# A minibinder against the edge of YhbS

An arginine stands out among the mostly uncharged residues of a strand near the N-terminus of YhbS, a predicted N-acetyltransferase from Halolactibacillus. That strand and a nearby helix formed the site for a 64-residue minibinder. All structures and binding outcomes here were predicted by computer, and none was measured.

Target sequence, possibly one domain of the protein: MLTDCFRVTTHTLTPDIYIELRNKVAFKPYAYEDVVIALRHTLFSIVIFDGDKPVAIGRVVGDGRIVFFIKDVVIDPDYQRQSLGKMIMNEIDGYIDMVGCDGAYIALMATPGTEGFYEHLGFIQRPNDGLGAGMVKFLHK

Starting binder: DEAREELLELAYEQRREGLEELSKIYENISYEIEIAKDEDGNNVVILRFFDEDGNELKRIELKR

The two are predicted to dock like this:
């Protein structure tokens, strides 16, 4: 009989789980239909379950070889400080190591306060002497 | 805590080896890493691999 069980799973991210976890951290909501399309074009995804409860997610988009963008790394606020983010990133690293080419470009936009976490995982914070700022634009319809 | 981390590192090695082995035979392998404690409080990590239909192809249990 097992207790204190976390399950780190792949290919289990559904639109309902995606919406649920993002709502818990008050991220911008997207329509269910848009989430279906987005997940269809996702290269790799992770869900961590506590029993039947999804408590952390993450996903990778890109071309599957040269460019990878890490998105939607979300941890349920009640499950912070249990290394779930590190578990997510370990699986993402494993995936990219298997499919990416030498010199593959791996990028993300860190939420405020998470920069040190990603730097410990080898990400380079921009801007710096050799690299310009990251740029984001939000489509308005 | 350190014992759990050591088991996870071993599980990550077994995951990579399992994916490399199974990918020679099956397409679109998925997997699960279960991190738990048994009734005696020992750390347990169970790695399972699945085919596209969800059938279990391989299981590895690690315990400390």
């Amino acid at each position: 009989m097992l207790t204190d069980c976390f399950r780190v799973t792949t290919h289990t991210l559904t639109p309902d789980i995606y919406i649920e976890l993002r709502n818990k951290v008050a991220f911008k909501p997207y329509a269910y239909e848009d989430v279906v399309i987005a997940l269809r074009h996702t290269l790799f995804s992770i869900v961590i379950f506590d029993g039947d409860k999804p408590v952390a997610i993450g996903r990778v988009v890109g071309d599957g070889r040269i460019v990878f963008f890490i998105k939607d790394v979300v941890i349920d606020p009640d499950y912070q400080r249990q290394s779930l983010g590190k578990m997510i990133m370990n699986e993402i690293d494993g995936y990219i190591d298997m499919v990416g080419c030498d010199g593959a470009y791996i990028a993300l936009m860190a939420t405020p306060g998470t920069e040190g976490f990603y730097e410990h995982l080898g990400f380079i914070q921009r801007p710096n002497d050799g690299l310009g700022a990251g740029m984001v634009k939000f489509l308005h319809k | 805590d350190e014992a759990r981390e050591e088991l996870l590192e071993l599980a990550y090695e077994q995951r990579r080896e399992g994916l490399e082995e199974l990918s020679k035979i099956y397409e679109n392998i998925s997997y699960e890493i279960e991190i738990a404690k048994d009734e005696d409080g020992n750390n347990v990590v169970i790695l399972r691999f699945f085919d596209e239909d969800g059938n279990e192809l391989k299981r590895i249990e690690l315990k400390r």

The binder's first strand paired with the target's through backbone hydrogen bonds, while its first helix lay against target K86, N90, E91 and M98. Each design added binder mutations to the template, the best sequence so far, and was compared with it.

## E39N

E39N was computed to be about neutral, so the starting sequence remained the template. In a binder loop, E39 had packed on target M1 and formed a backbone hydrogen bond with it. Asparagine kept only the packing. Elsewhere, binder Y31 gained contact with target F44, and binder E5 lost its salt bridge to target K86.

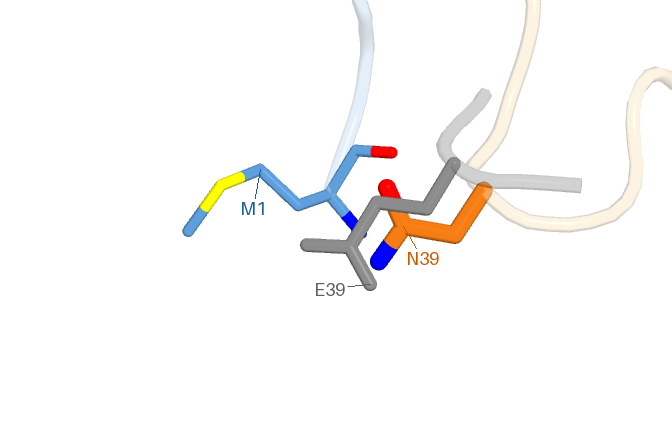
E39N beside target M1, with the old side chain gray, the new one orange and target residues blue. The close-ups each come from a single predicted structure, whose polar contacts are dashed; the description keeps to bonds found in a majority of the models.

## I33W

The computed effect of I33W was unfavorable, and it was dropped. Tryptophan preserved this strand position's backbone bond to target V8, added packing on target V8 and M87, and hydrogen-bonded to target E91. However, binder I35 lost contact with M87, and the E5 salt bridge disappeared. The large ring may have displaced a better-fitting neighbor.

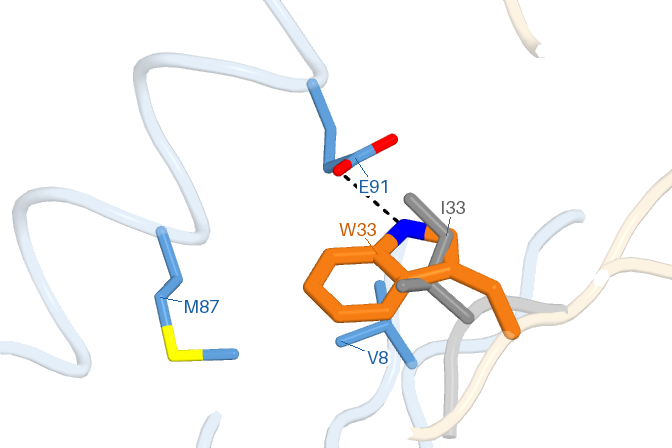
I33W with target V8, M87 and E91.

## I35S

I35S was computed to be strongly unfavorable and was discarded. Serine maintained the backbone bond to target F6 but lost isoleucine's packing on target M87; binder E5 again lost its salt bridge. A small polar side chain probably left the greasy methionine poorly covered.

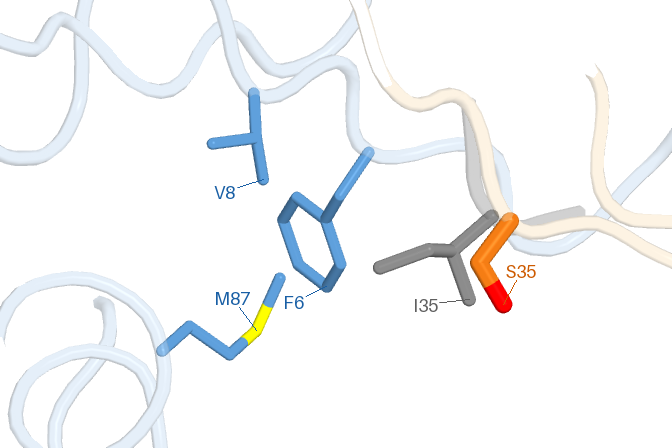
I35S with target F6, V8 and M87.

## Y31S, K37L and E39V

This combination came out strongly unfavorable in the prediction and was not kept. Binder Y31 had paired with target T10, packed on T10 and E91, and hydrogen-bonded to E91. Binder K37 and E39 had bonded to the backbone of target T3 and M1. With both ends of the pairing altered, no reliable complex emerged, and no single mutation could be blamed.

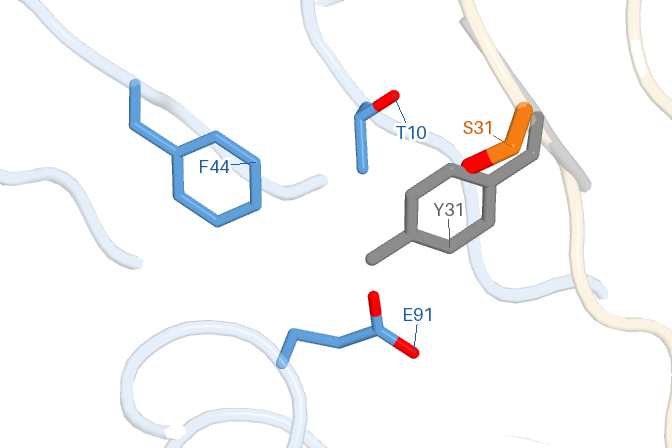
Y31S with target T10, F44 and E91.

## R4K, Y31F and I46N

Together these were computed to be highly unfavorable, leaving the template unchanged. The binder's placement became uncertain. Phenylalanine lacks the hydroxyl that Y31 could offer target E91, a plausible cost. Binder R4 had only grazed target Q82 and M87, and I46 target L2, but a polar residue at 46 might also have unsettled the binder's sheet.

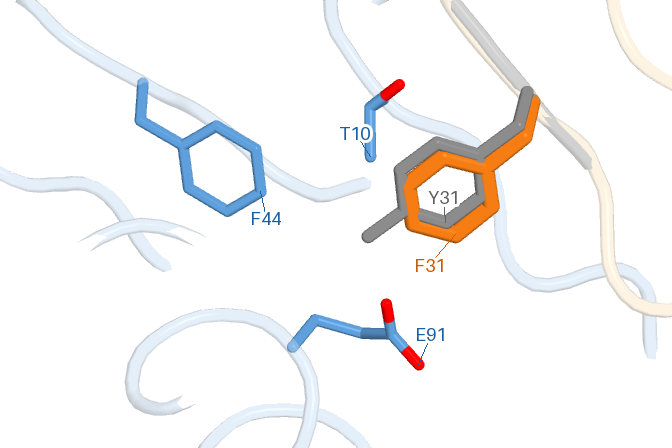
Y31F with target T10, F44 and E91.

## L8R

L8R was rejected after a computed result that was unfavorable. Neither leucine nor arginine at this helix position touched the target consistently, so the contacts offered no explanation. A charge may have disturbed the binder's own packing.

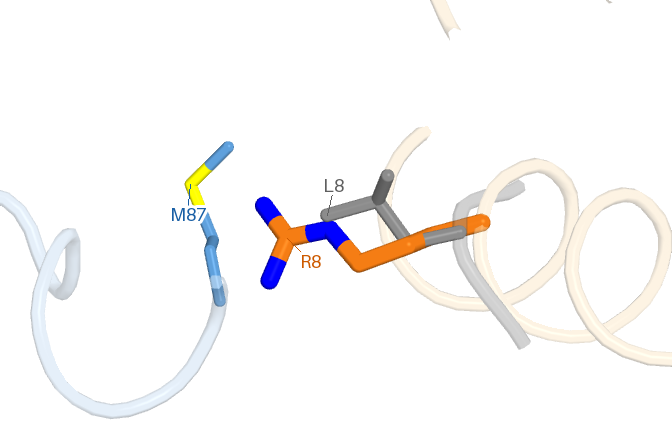
L8R near target M87.

## E32W, K37S and V44Y

The prediction for this trio was unfavorable, and the template stood. Binder W32 still packed on target R7 and T9 but could not replace glutamate's salt bridge to R7. Binder S37 kept the backbone bond to target T3, and Y44 still packed on target L2. The binder's E5 salt bridge and E39 packing also vanished, so the lost charge at 32 was only one candidate cause.

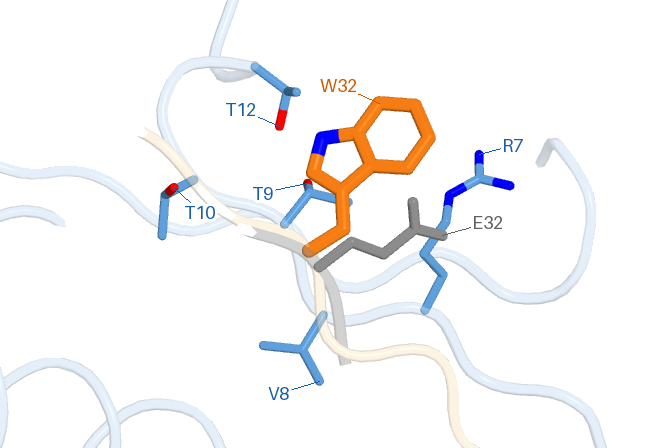
E32W with target R7, T9 and neighboring residues.

## E32R

E32R alone was computed to be very unfavorable and was set aside. A salt bridge to target R7 and packing on R7 and T9 gave way to a binder with no dependable position. Placing a positive charge opposite the target's arginine probably turned attraction into repulsion.

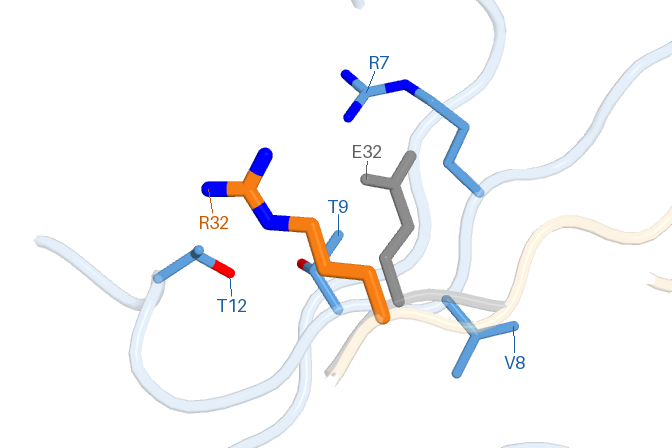
E32R with target R7, V8, T9 and T12.

## E32R, I33N and E34D

These adjacent mutations were strongly unfavorable by computation, and none was retained. The stretch had bridged to target R7, paired with V8 and packed on C5, but now could not be docked with confidence. Asparagine and aspartate are poor strand formers, though E32R by itself had already produced such a loss.

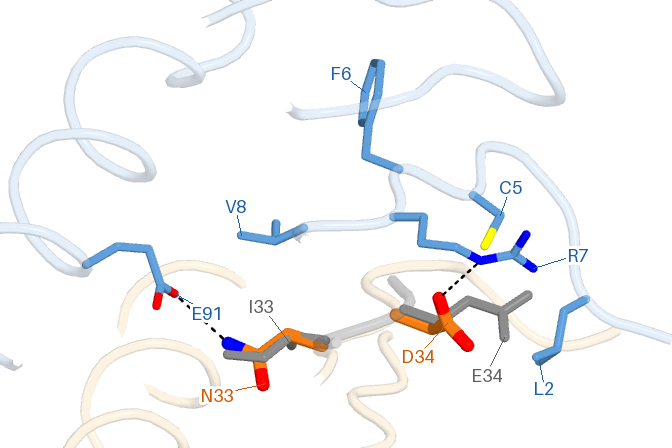
I33N and E34D with target C5, R7, V8 and their surroundings.

## E32F, I35V and V44F

A large unfavorable change was computed for this design, which was abandoned. No trustworthy arrangement replaced the binder's old contacts: E32 with target R7, I35 with target M87, and V44 with target L2. Removing the charge and shortening the isoleucine could both have contributed.

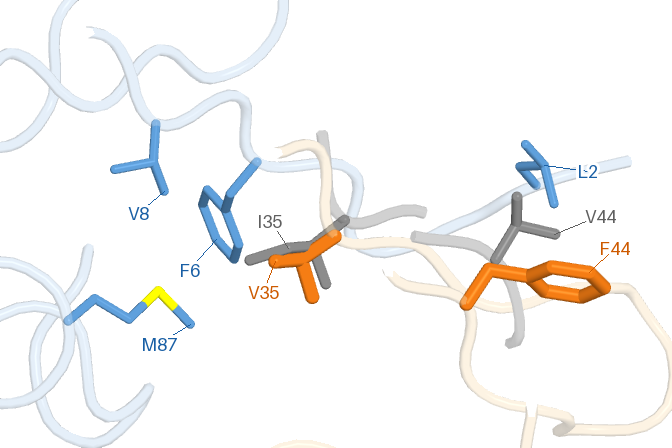
I35V and V44F with target L2, F6, V8 and M87.

## Y31E, E32L and E39R

This set was also computed to be strongly unfavorable and went no further. The binding geometry was unresolved. Glutamate at binder position 31 would bring like charge near target E91, leucine at 32 could not form a salt bridge with target R7, and arginine replaced the residue touching target M1. Their effects could not be separated.

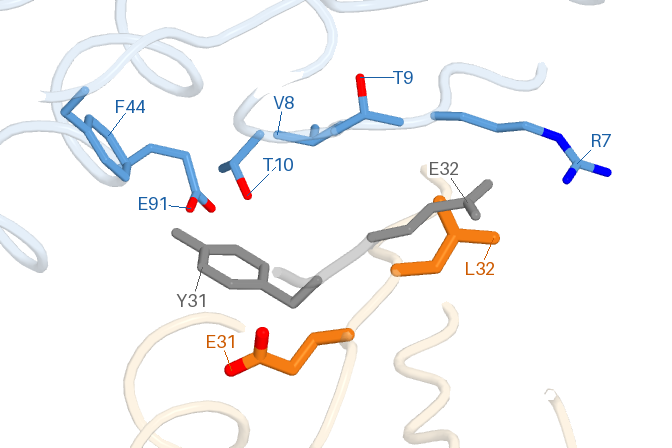
Y31E and E32L with target R7, T9, T10 and E91.

## R16L, Y31A and E32I

The computed outcome was markedly unfavorable, so the template stayed, and the model settled on no credible complex. Binder R16 had merely brushed target D97. The likelier costs were losing the tyrosine against target T10 and E91 and the glutamate opposite target R7.

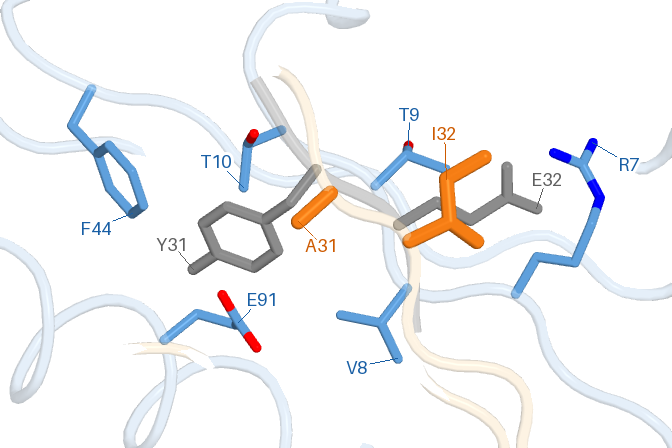
Y31A and E32I with target R7, T9, T10 and E91.

## E34I

E34I was computed to be favorable and entered the template. Glutamate had packed on target C5 and R7, whereas isoleucine only skimmed target C5, F6 and R7. Binder E32 stopped packing on R7 but kept its salt bridge. The contacts did not explain the gain; beta-branched isoleucine favors strands and may have steadied the pairing.

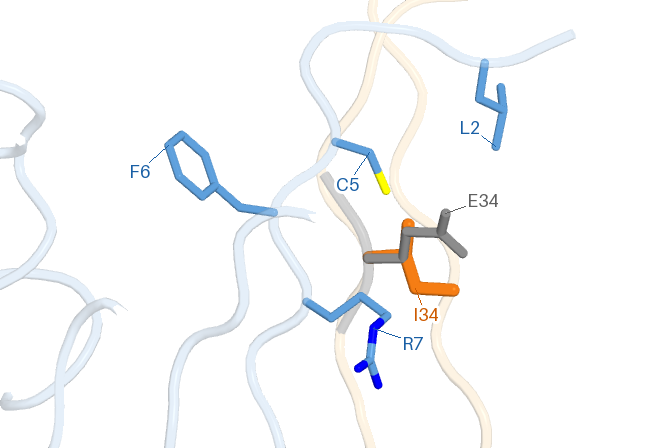
E34I with target L2, C5, F6 and R7.

## E5D, E6A and S23N

Added to the E34I template, these helix mutations were computed to be favorable, and all were carried forward. The shorter binder D5 gave up the salt bridge to target K86, position 6 remained without steady contact, and N23 newly grazed target M98. Those changes hardly accounted for the improvement, and no mutation could be credited alone.

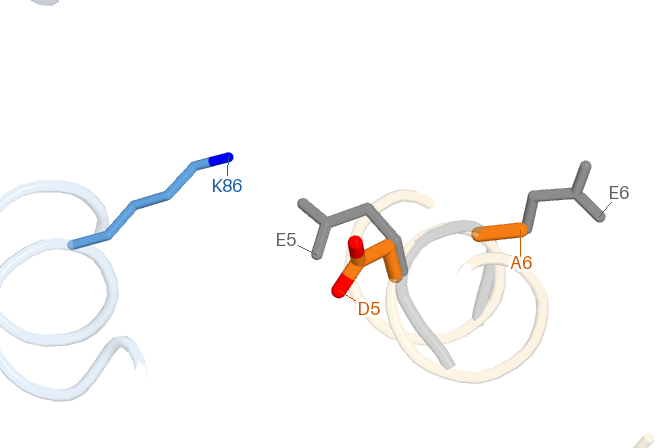
E5D and E6A near target K86.

## I46W

On the updated template, I46W gave an unfavorable prediction and was left out. Like isoleucine, tryptophan on the binder's second strand made only glancing contact with target L2, although binder I34 now packed on target R7. The contacts left the penalty unexplained.

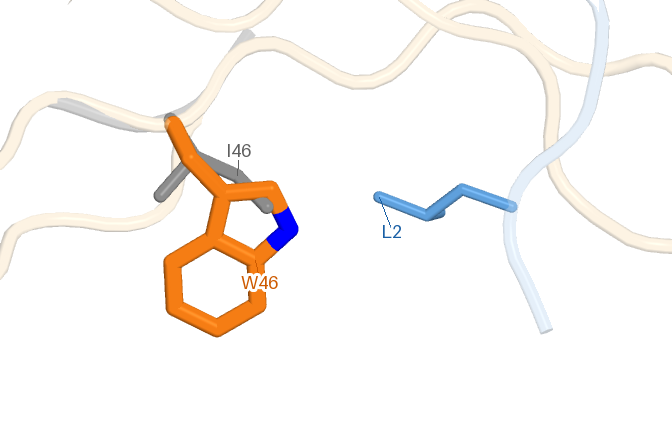
I46W beside target L2.

## Y12L, R15S and I33Y

These were computed to be strongly unfavorable and were not adopted. Binder L12 packed on target N90 and E91 but lost tyrosine's hydrogen bond to N90, and S15 lost arginine's salt bridge and packing with E91. Binder Y33 kept its backbone bond, packed on target V8 and E91, and hydrogen-bonded to E91, while binder E32 and I34 gained packing on target R7. As with I33W, however, binder I35 lost target M87, suggesting crowding on top of the lost helix contacts.

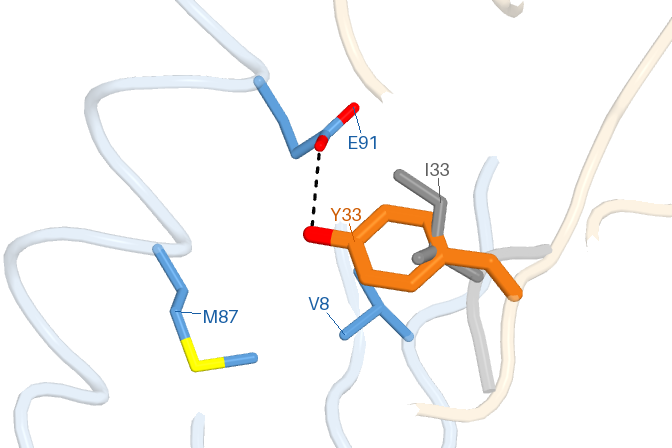
I33Y with target V8, M87 and E91.

## What the predictions favored

The best design carried E5D, E6A, S23N and E34I. It was computed to be far more favorable than the start, with a confidently modelled interface.

Final binder: DEARDALLELAYEQRREGLEELNKIYENISYEIIIAKDEDGNNVVILRFFDEDGNELKRIELKR

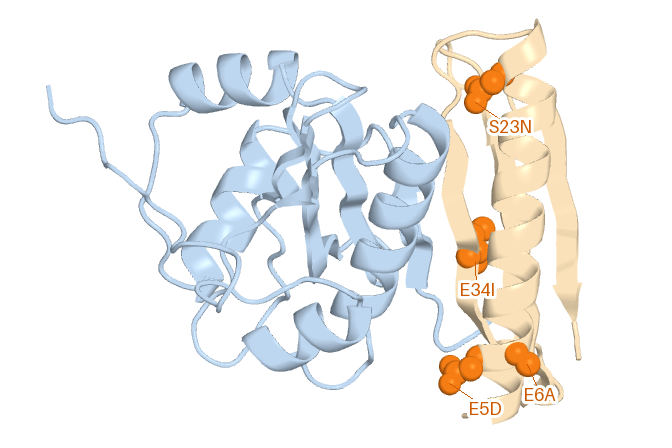
The final complex, with the target pale blue, the binder pale orange and the mutated side chains as orange spheres.

The predictions favored a binder strand paired with target T3, F6, V8 and T10. Single mutations supported glutamate at binder position 32 opposite target R7, a hydrophobic isoleucine at 35 against target M87, and isoleucine at 33 and 34. Binder Y31, Y12 and R15 supplied hydrogen bonds and charge to target E91 and N90, though they were only changed in combinations. Nonpolar binder L19 covered target M98, and A36 and V44 covered target L2. The salt bridge to target K86 appeared dispensable.

The changes to avoid, by these predictions, were positive charge facing target R7, a small polar residue at binder position 35, large aromatics at 33 or 46, and arginine at 8. Extra contacts were a poor guide, especially when they came at the expense of I35's packing on target M87.